The binder covered a surface of strands, loops and a short helical stretch on an Arm DNA-binding domain-containing protein from Flavobacterium. Every structure and outcome here was computed, and none came from a laboratory measurement.

The target: MHQEKTTILFVISPTKINQKGLCPLNCRITLNKERKQFTTGLFVNPNYWENKLQKVNSRDANYKFINAQIEQIQIKINNIALVLQLQDENCTLDNIYNKYIGVEIKKKEFVLSYYKQYLARINKLVGLELKDSI

The starting design, a 65-residue minibinder: GKEERYIAYKRGKAIFDKIFEAINDMLEDALEKGDQATADEASRLFKEELAKHLAFIARYNRENP

Predicted structure:
């Protein structure tokens, strides 16, 4: 491996602290001096954010979940970058980001589709039972 | 009045934004190079500036209930 290294940094902005005392956690991907930054959807207490260690300390009640999500994001991005490099594809920041975001969007769409189908089945069964009961 | 104090408050937050951005840039470069001393300094600066920022917010809230 001789290519430019993909760097992942998790960043918070304490100036965006909400009324609950939490900051949104963002993910920054850097490749070839270009950056993409996106929200993880996670929120952290900045007092418990270990910036050097890139994780929350155990004083955060959600630390196990947050740190597992951080690790999972790193693994996904690094695997996408590795696959692109191994396939001799153009490993650019845009390609890495677009593949990562596309996977996350498809997972969300799949979960929502499943729940819509499940709710439709339940509503049909409940509607039939209510008609029989009334 | 209240509008002028809020505008000044927003300006102060923008300055803190730039400070935290610089600290994150410093940390990113240090981690990429394996520069542990610089990463330690970035961590120290983050904690120091966080305390200043939280005090800044608390002061504004106290003076503008």
């Amino acid at each position: 491996m001789h290519q430019e290294k993909t760097t992942i940094l998790f960043v918070i902005s304490p100036t965006k602290i909400n009324q609950k005392g939490l900051c949104p956690l963002n993910c920054r991907i850097t490749l070839n001096k270009e950056r993409k930054q996106f929200t993880t959807g996670l929120f952290v207490n900045p007092n418990y954010w270990e910036n050097k260690l890139q994780k929350v300390n155990s004083r955060d009640a959600n630390y196990k979940f947050i740190n597992a999500q951080i690790e999972q994001i790193q693994i996904k991005i690094n695997n996408i970058a590795l696959v692109l490099q191994l396939q001799d594809e153009n490993c650019t920041l845009d390609n890495i980001y677009n593949k990562y975001i596309g996977v996350e969007i498809k997972k969300k769409e799949f979960v929502l589709s499943y729940y819509k189908q499940y709710l439709a089945r339940i509503n049909k069964l409940v509607g039939l039972e209510l008609k029989d009961s009334i | 009045g209240k509008e002028e104090r809020y505008i000044a408050y927003k300006r102060g937050k923008a300055i803190f934004d730039k400070i935290f951005e610089a600290i994150n840039d410093m940390l990113e470069d240090a981690l990429e190079k394996g520069d542990q001393a610089t990463a330690d300094e970035a961590s120290r600066l983050f904690k120091e500036e966080l305390a200043k920022h939280l005090a800044f917010i608390a002061r504004y809230n106290r003076e503008n209930p």

Two binder helices formed the interface, the first through positions 13 to 28 and the second through 36 to 53. Each variant was built on the baseline, the best design up to then.

The first variant combined Asp17→Glu and Glu28→Ser. Asp17 had hydrogen-bonded to target Thr15, while Glu28 had touched target Thr7, Leu9 and Thr30 and formed salt bridges with Arg28 and Arg35. Here the pair lowered predicted binding. Glu17 kept its hydrogen bond, and Ser28 still reached both arginines, but without the charge that probably suited them.

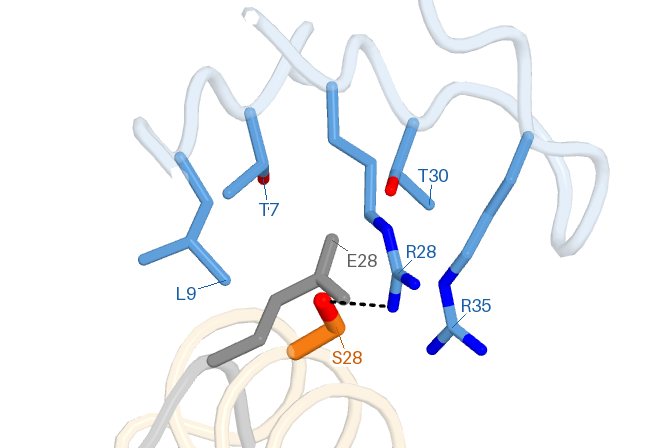
Glu28→Ser near target Arg28, Thr30 and Arg35, with the old side chain gray, the new one orange and target residues blue. Only one of the repeated predictions is pictured each time, with dashes for its possible hydrogen bonds; a bond that most other predictions lack is treated as absent in the text.

Asp17→Glu was next paired with Ser43→Asp, at a serine that had only grazed target Lys52. The model indicated improved binding, and both replacements entered the baseline. Glu17 held on to target Thr15, while Asp43 lay against Lys52 and hydrogen-bonded to its backbone, perhaps outweighing repulsion from target Glu50.

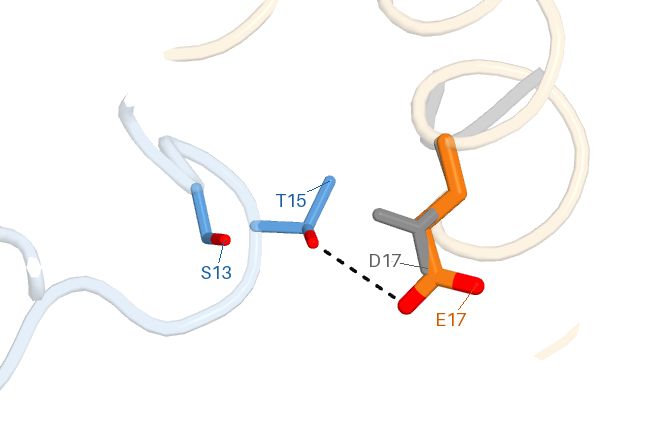
Asp17→Glu beside target Ser13 and Thr15.

Phe16→Val and Leu31→Ile changed marginal residues, one brushing target Thr15, the other target Leu9 and Lys52. Predicted binding was on par with the baseline, which stayed. Val16 settled against Thr15 and Ile31 made no lasting contact, suggesting that neither position contributed much.

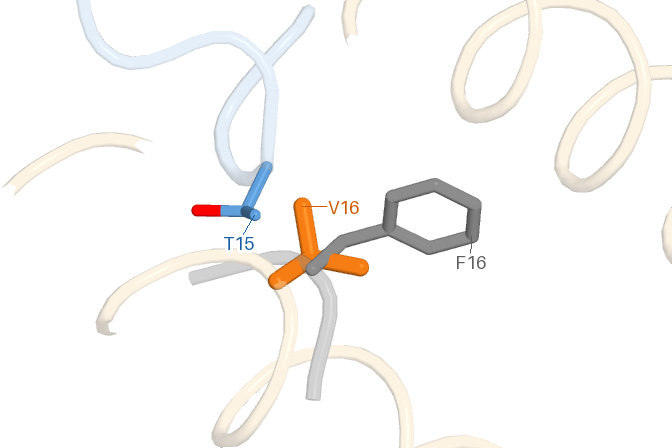
Phe16→Val beside target Thr15.

Lys13→Phe and Glu17→Gln replaced two hydrogen-bond partners of target Thr15, the lysine bonding to its backbone. When introduced, they impaired modelled binding. Both new side chains touched Thr15 without bonding to it, so this loop may need at least one polar link from the first helix.

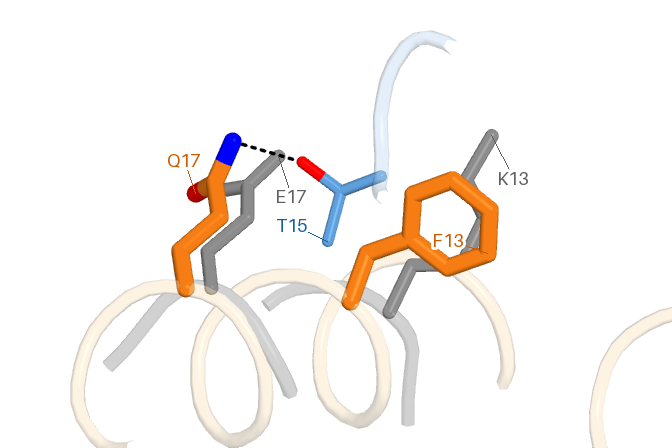
Lys13→Phe and Glu17→Gln around target Thr15.

Glu32→Ser came with Asp43→Met. Glu32 had skimmed target Thr7, and Asp43 had bonded to the backbone of target Lys52. Together they produced a large loss in predicted binding, and the binder could not be placed reliably. Methionine is a poor hydrogen-bond partner, a possible but untested cause.

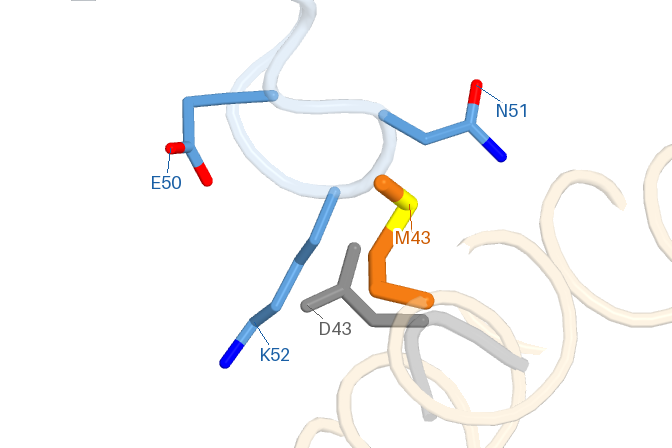
Asp43→Met, overlaid on the baseline pose, near target Glu50, Asn51 and Lys52.

Lys13→His and His53→Gln altered residues that had bonded to the target backbone at Thr15 and Pro14, respectively. This variant's computed binding paralleled the baseline, and it was not kept. His13 merely touched Thr15, while Gln53 lay against Pro14 and bonded to Thr15. Neither original backbone bond seemed indispensable.

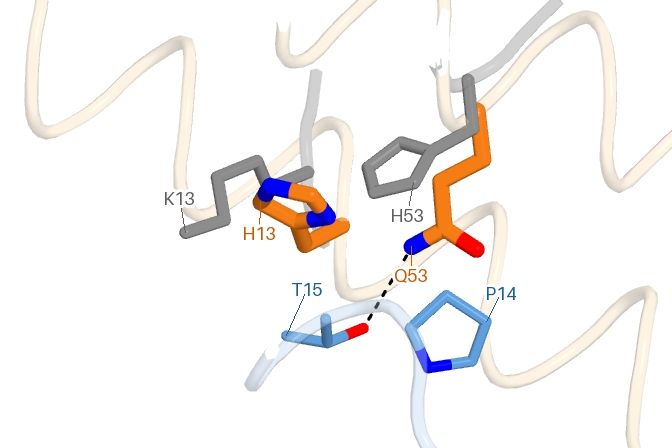
His53→Gln and Lys13→His beside target Pro14 and Thr15.

Glu17→Thr and Asp40→Tyr replaced a hydrogen-bond partner of target Thr15 and a salt-bridge partner of target Lys52. Here predicted binding fell sharply. Thr17 kept the bond but no longer nestled against Thr15, and Tyr40 touched Lys52 without offering a countercharge. Either loss could have mattered.

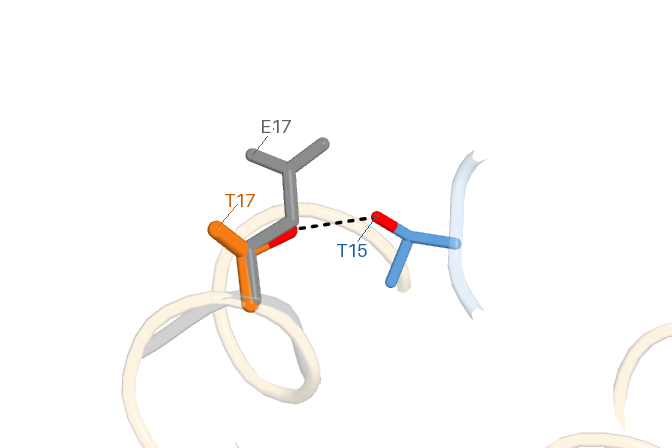
Glu17→Thr beside target Thr15.

Phe20→Tyr was tried with Ala39→Asp. Phe20 had rested on target Pro14 and Thr15, and Ala39 on target Lys52. The model indicated severely impaired binding and found no dependable arrangement for the complex. Both replacements added polarity and bulk where nonpolar groups had met the target, but this variant could not separate their effects.

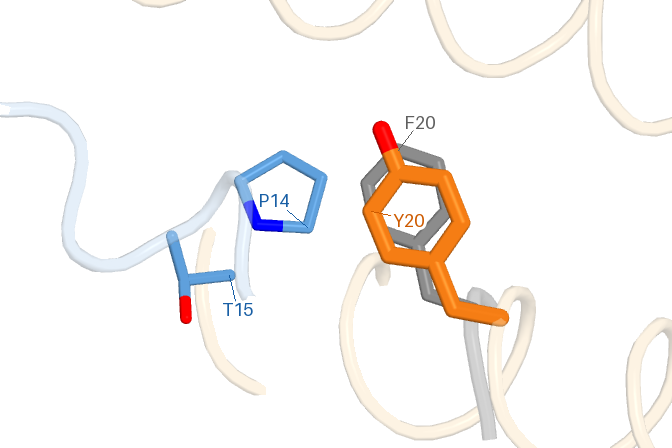
Phe20→Tyr near target Pro14 and Thr15.

Lys47→Arg and His53→Lys changed a residue just within reach of target Glu50 and one that had lain on target Pro14 and Thr15, bonding to the proline's backbone. The result was predicted to be far inferior to the baseline. Arg47 made no persistent contact, and Lys53 reproduced the histidine's. Binder Lys13 lost its bond to Thr15, but the contacts hardly explained so large a drop.

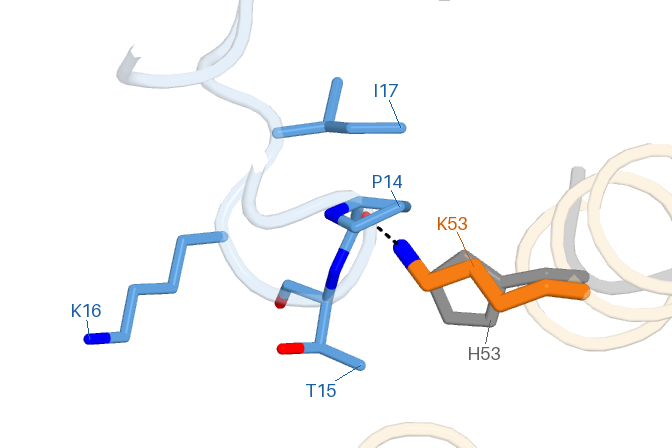
His53→Lys near target Pro14, Thr15, Lys16 and Ile17.

Asn24→Gln accompanied Phe46→Met. Asn24 had touched target Leu9 and Val11, with a backbone hydrogen bond to target Arg28, and Phe46 had sat against target Ile12, Trp49 and Asn51. When introduced, the pair greatly impaired modelled binding. Both new residues reached only Asn51, Gln24 through a hydrogen bond, so lost hydrophobic contact was a likely cause.

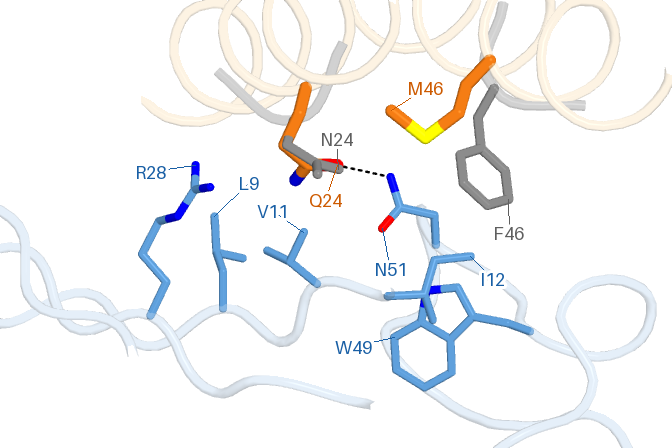
Asn24→Gln and Phe46→Met among target Leu9, Val11, Ile12, Trp49 and Asn51.

Gln36→Glu and Leu50→Asn replaced a residue at the fringe of target Lys52 and one resting on target Pro14 and Pro46. They produced a loss in predicted binding. Glu36 gained a salt bridge to Lys52, and Asn50 bonded to target Asn47 and kept Pro46 but left Pro14. The new polar links apparently did not repay the loss of leucine's fit between the prolines.

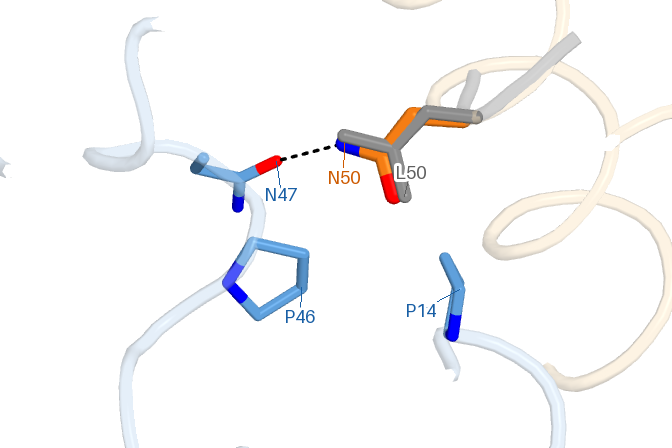
Leu50→Asn near target Pro14, Pro46 and Asn47.

Asp43→Asn and Leu50→Ile revisited the contacts with target Lys52 and the two target prolines. This variant's computed binding underperformed the baseline. Those contacts all survived, leaving the cause unclear, though Asn43 lacked a charge to complement the lysine and β-branched isoleucine suits helices less well than leucine.

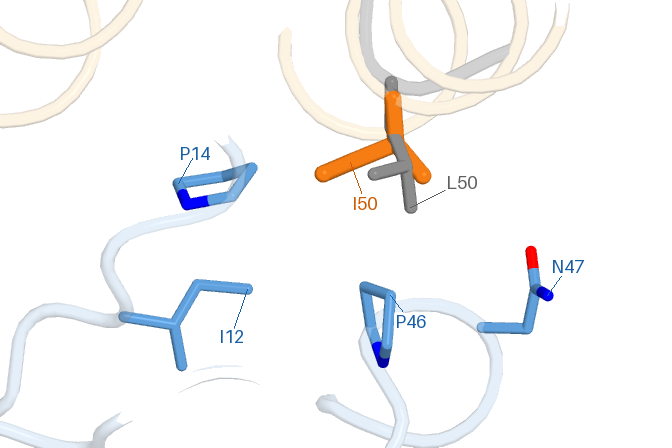
Leu50→Ile among target Ile12, Pro14, Pro46 and Asn47.

Phe20→Val and Asn24→Leu changed neighbors on the first helix that had covered target Pro14 and Thr15, and target Leu9 and Val11, respectively. Here predicted binding dropped steeply, and the binder's position became uncertain. Valine may have been too small to stand in for the ring, or leucine a poor substitute for the compact amide.

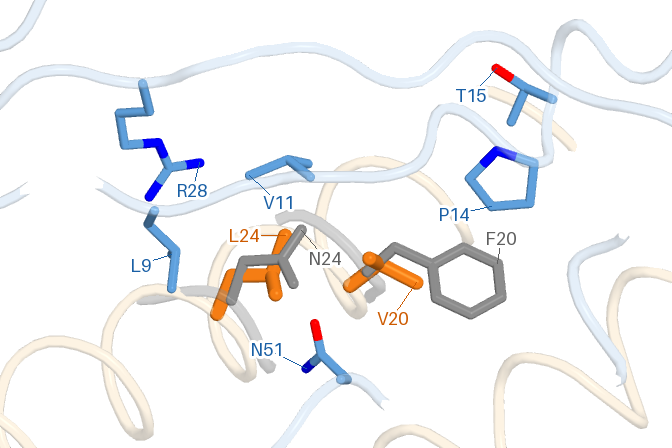
Asn24→Leu and Phe20→Val near target Leu9, Val11, Pro14 and Thr15.

Ala39→Glu and Phe46→Asp put acids where the binder had touched target Lys52 and the target patch of Ile12, Trp49 and Asn51. The model indicated heavily impaired binding. Glu39 scarcely met the lysine, and Asp46 kept only Asn51. As with methionine at 46, contact with Ile12 and Trp49 vanished, suggesting that they favored an aromatic ring.

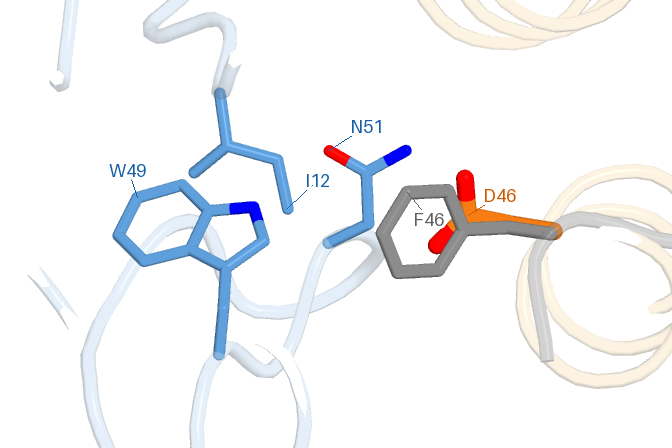
Phe46→Asp beside target Ile12, Trp49 and Asn51.

Phe20→Tyr returned, at the ring lying on target Pro14 and Thr15, now with Asp25→Glu, at a salt-bridge partner of target Arg28 and Arg35. Predicted binding was level with the baseline, which was retained. Tyr20 touched target Val11, Ile12 and Pro14 and bonded to the Ile12 backbone, while Glu25 paired only with Arg35. Tyrosine could evidently fit, pointing to Ala39→Asp as the likelier problem earlier.

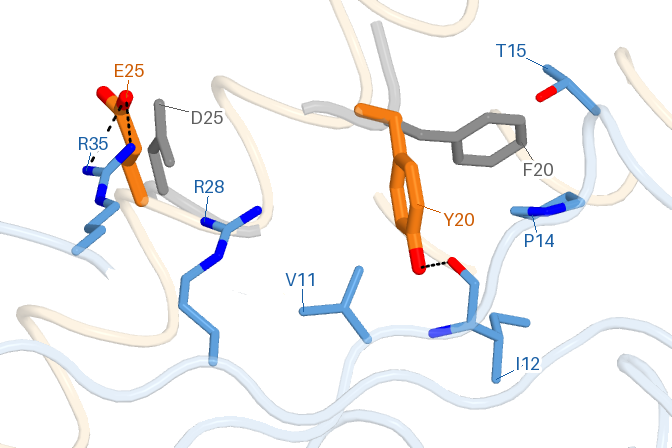
Phe20→Tyr and Asp25→Glu near target Val11, Ile12, Pro14, Arg28 and Arg35.

Arg11→Lys and His53→Ala changed one residue with no regular target contact and one that had lain on target Pro14 and Thr15, with a bond to the proline's backbone. When introduced, they improved modelled binding, and both joined the baseline. Neither new residue held a contact, but binder Ile57 now reached Thr15, Glu32 settled on target Thr7, and Asn24 bonded to target Asn51. Less bulk at 53 may have let the helices reseat, though alanine was never tested alone.

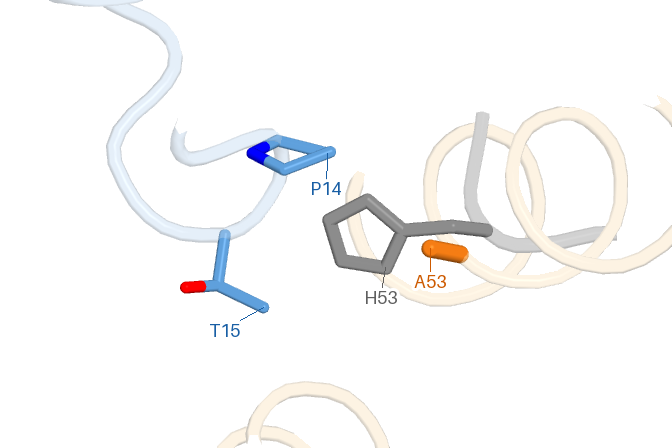
His53→Ala beside target Pro14 and Thr15.

Asn24→Tyr and Asp40→Met replaced a residue that had touched target Leu9 and bonded to Asn51, and the acid paired with target Lys52. They produced a large loss in predicted binding, with no trustworthy placement of the binder. Crowding at 24 and the missing charge at 40 were both plausible causes.

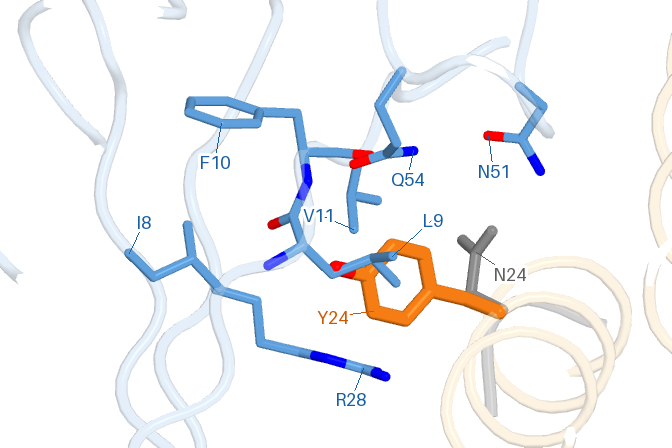
Asn24→Tyr, overlaid on the baseline pose, near target Leu9, Val11, Arg28 and Asn51.

The best design carried Arg11→Lys, Asp17→Glu, Ser43→Asp and His53→Ala. It was predicted to bind far better than the start, with a confidently modelled interface.

Its sequence: GKEERYIAYKKGKAIFEKIFEAINDMLEDALEKGDQATADEADRLFKEELAKALAFIARYNRENP

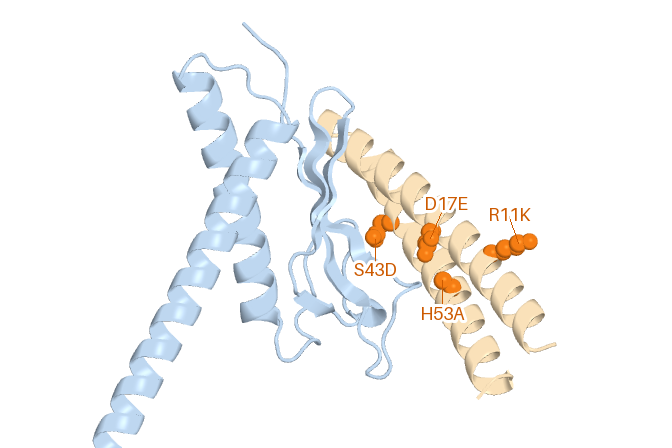
The final complex, with the target pale blue, the binder pale orange and side chains that differ from the start as orange spheres.

Because replacements came in pairs, the preferences at single positions remained inferences. The predictions favored a nonpolar center on the binder: an aromatic ring at 20 over target Pro14, Phe46 against target Ile12 and Trp49, and Leu50 between the target prolines. Around it, they favored acids at 25 and 28 for target Arg28 and Arg35, Asp40 and Asp43 for target Lys52, and Glu17 bonding to target Thr15. Compact residues suited the remaining sites, with asparagine at 24 and alanine at 39 and 53. The changes to avoid were those that accompanied predicted losses: larger residues at 24, acids at 39, lysine at 53, removing the ring at 20 or 46, replacing Leu50, and neutralizing 28, 40 or 43.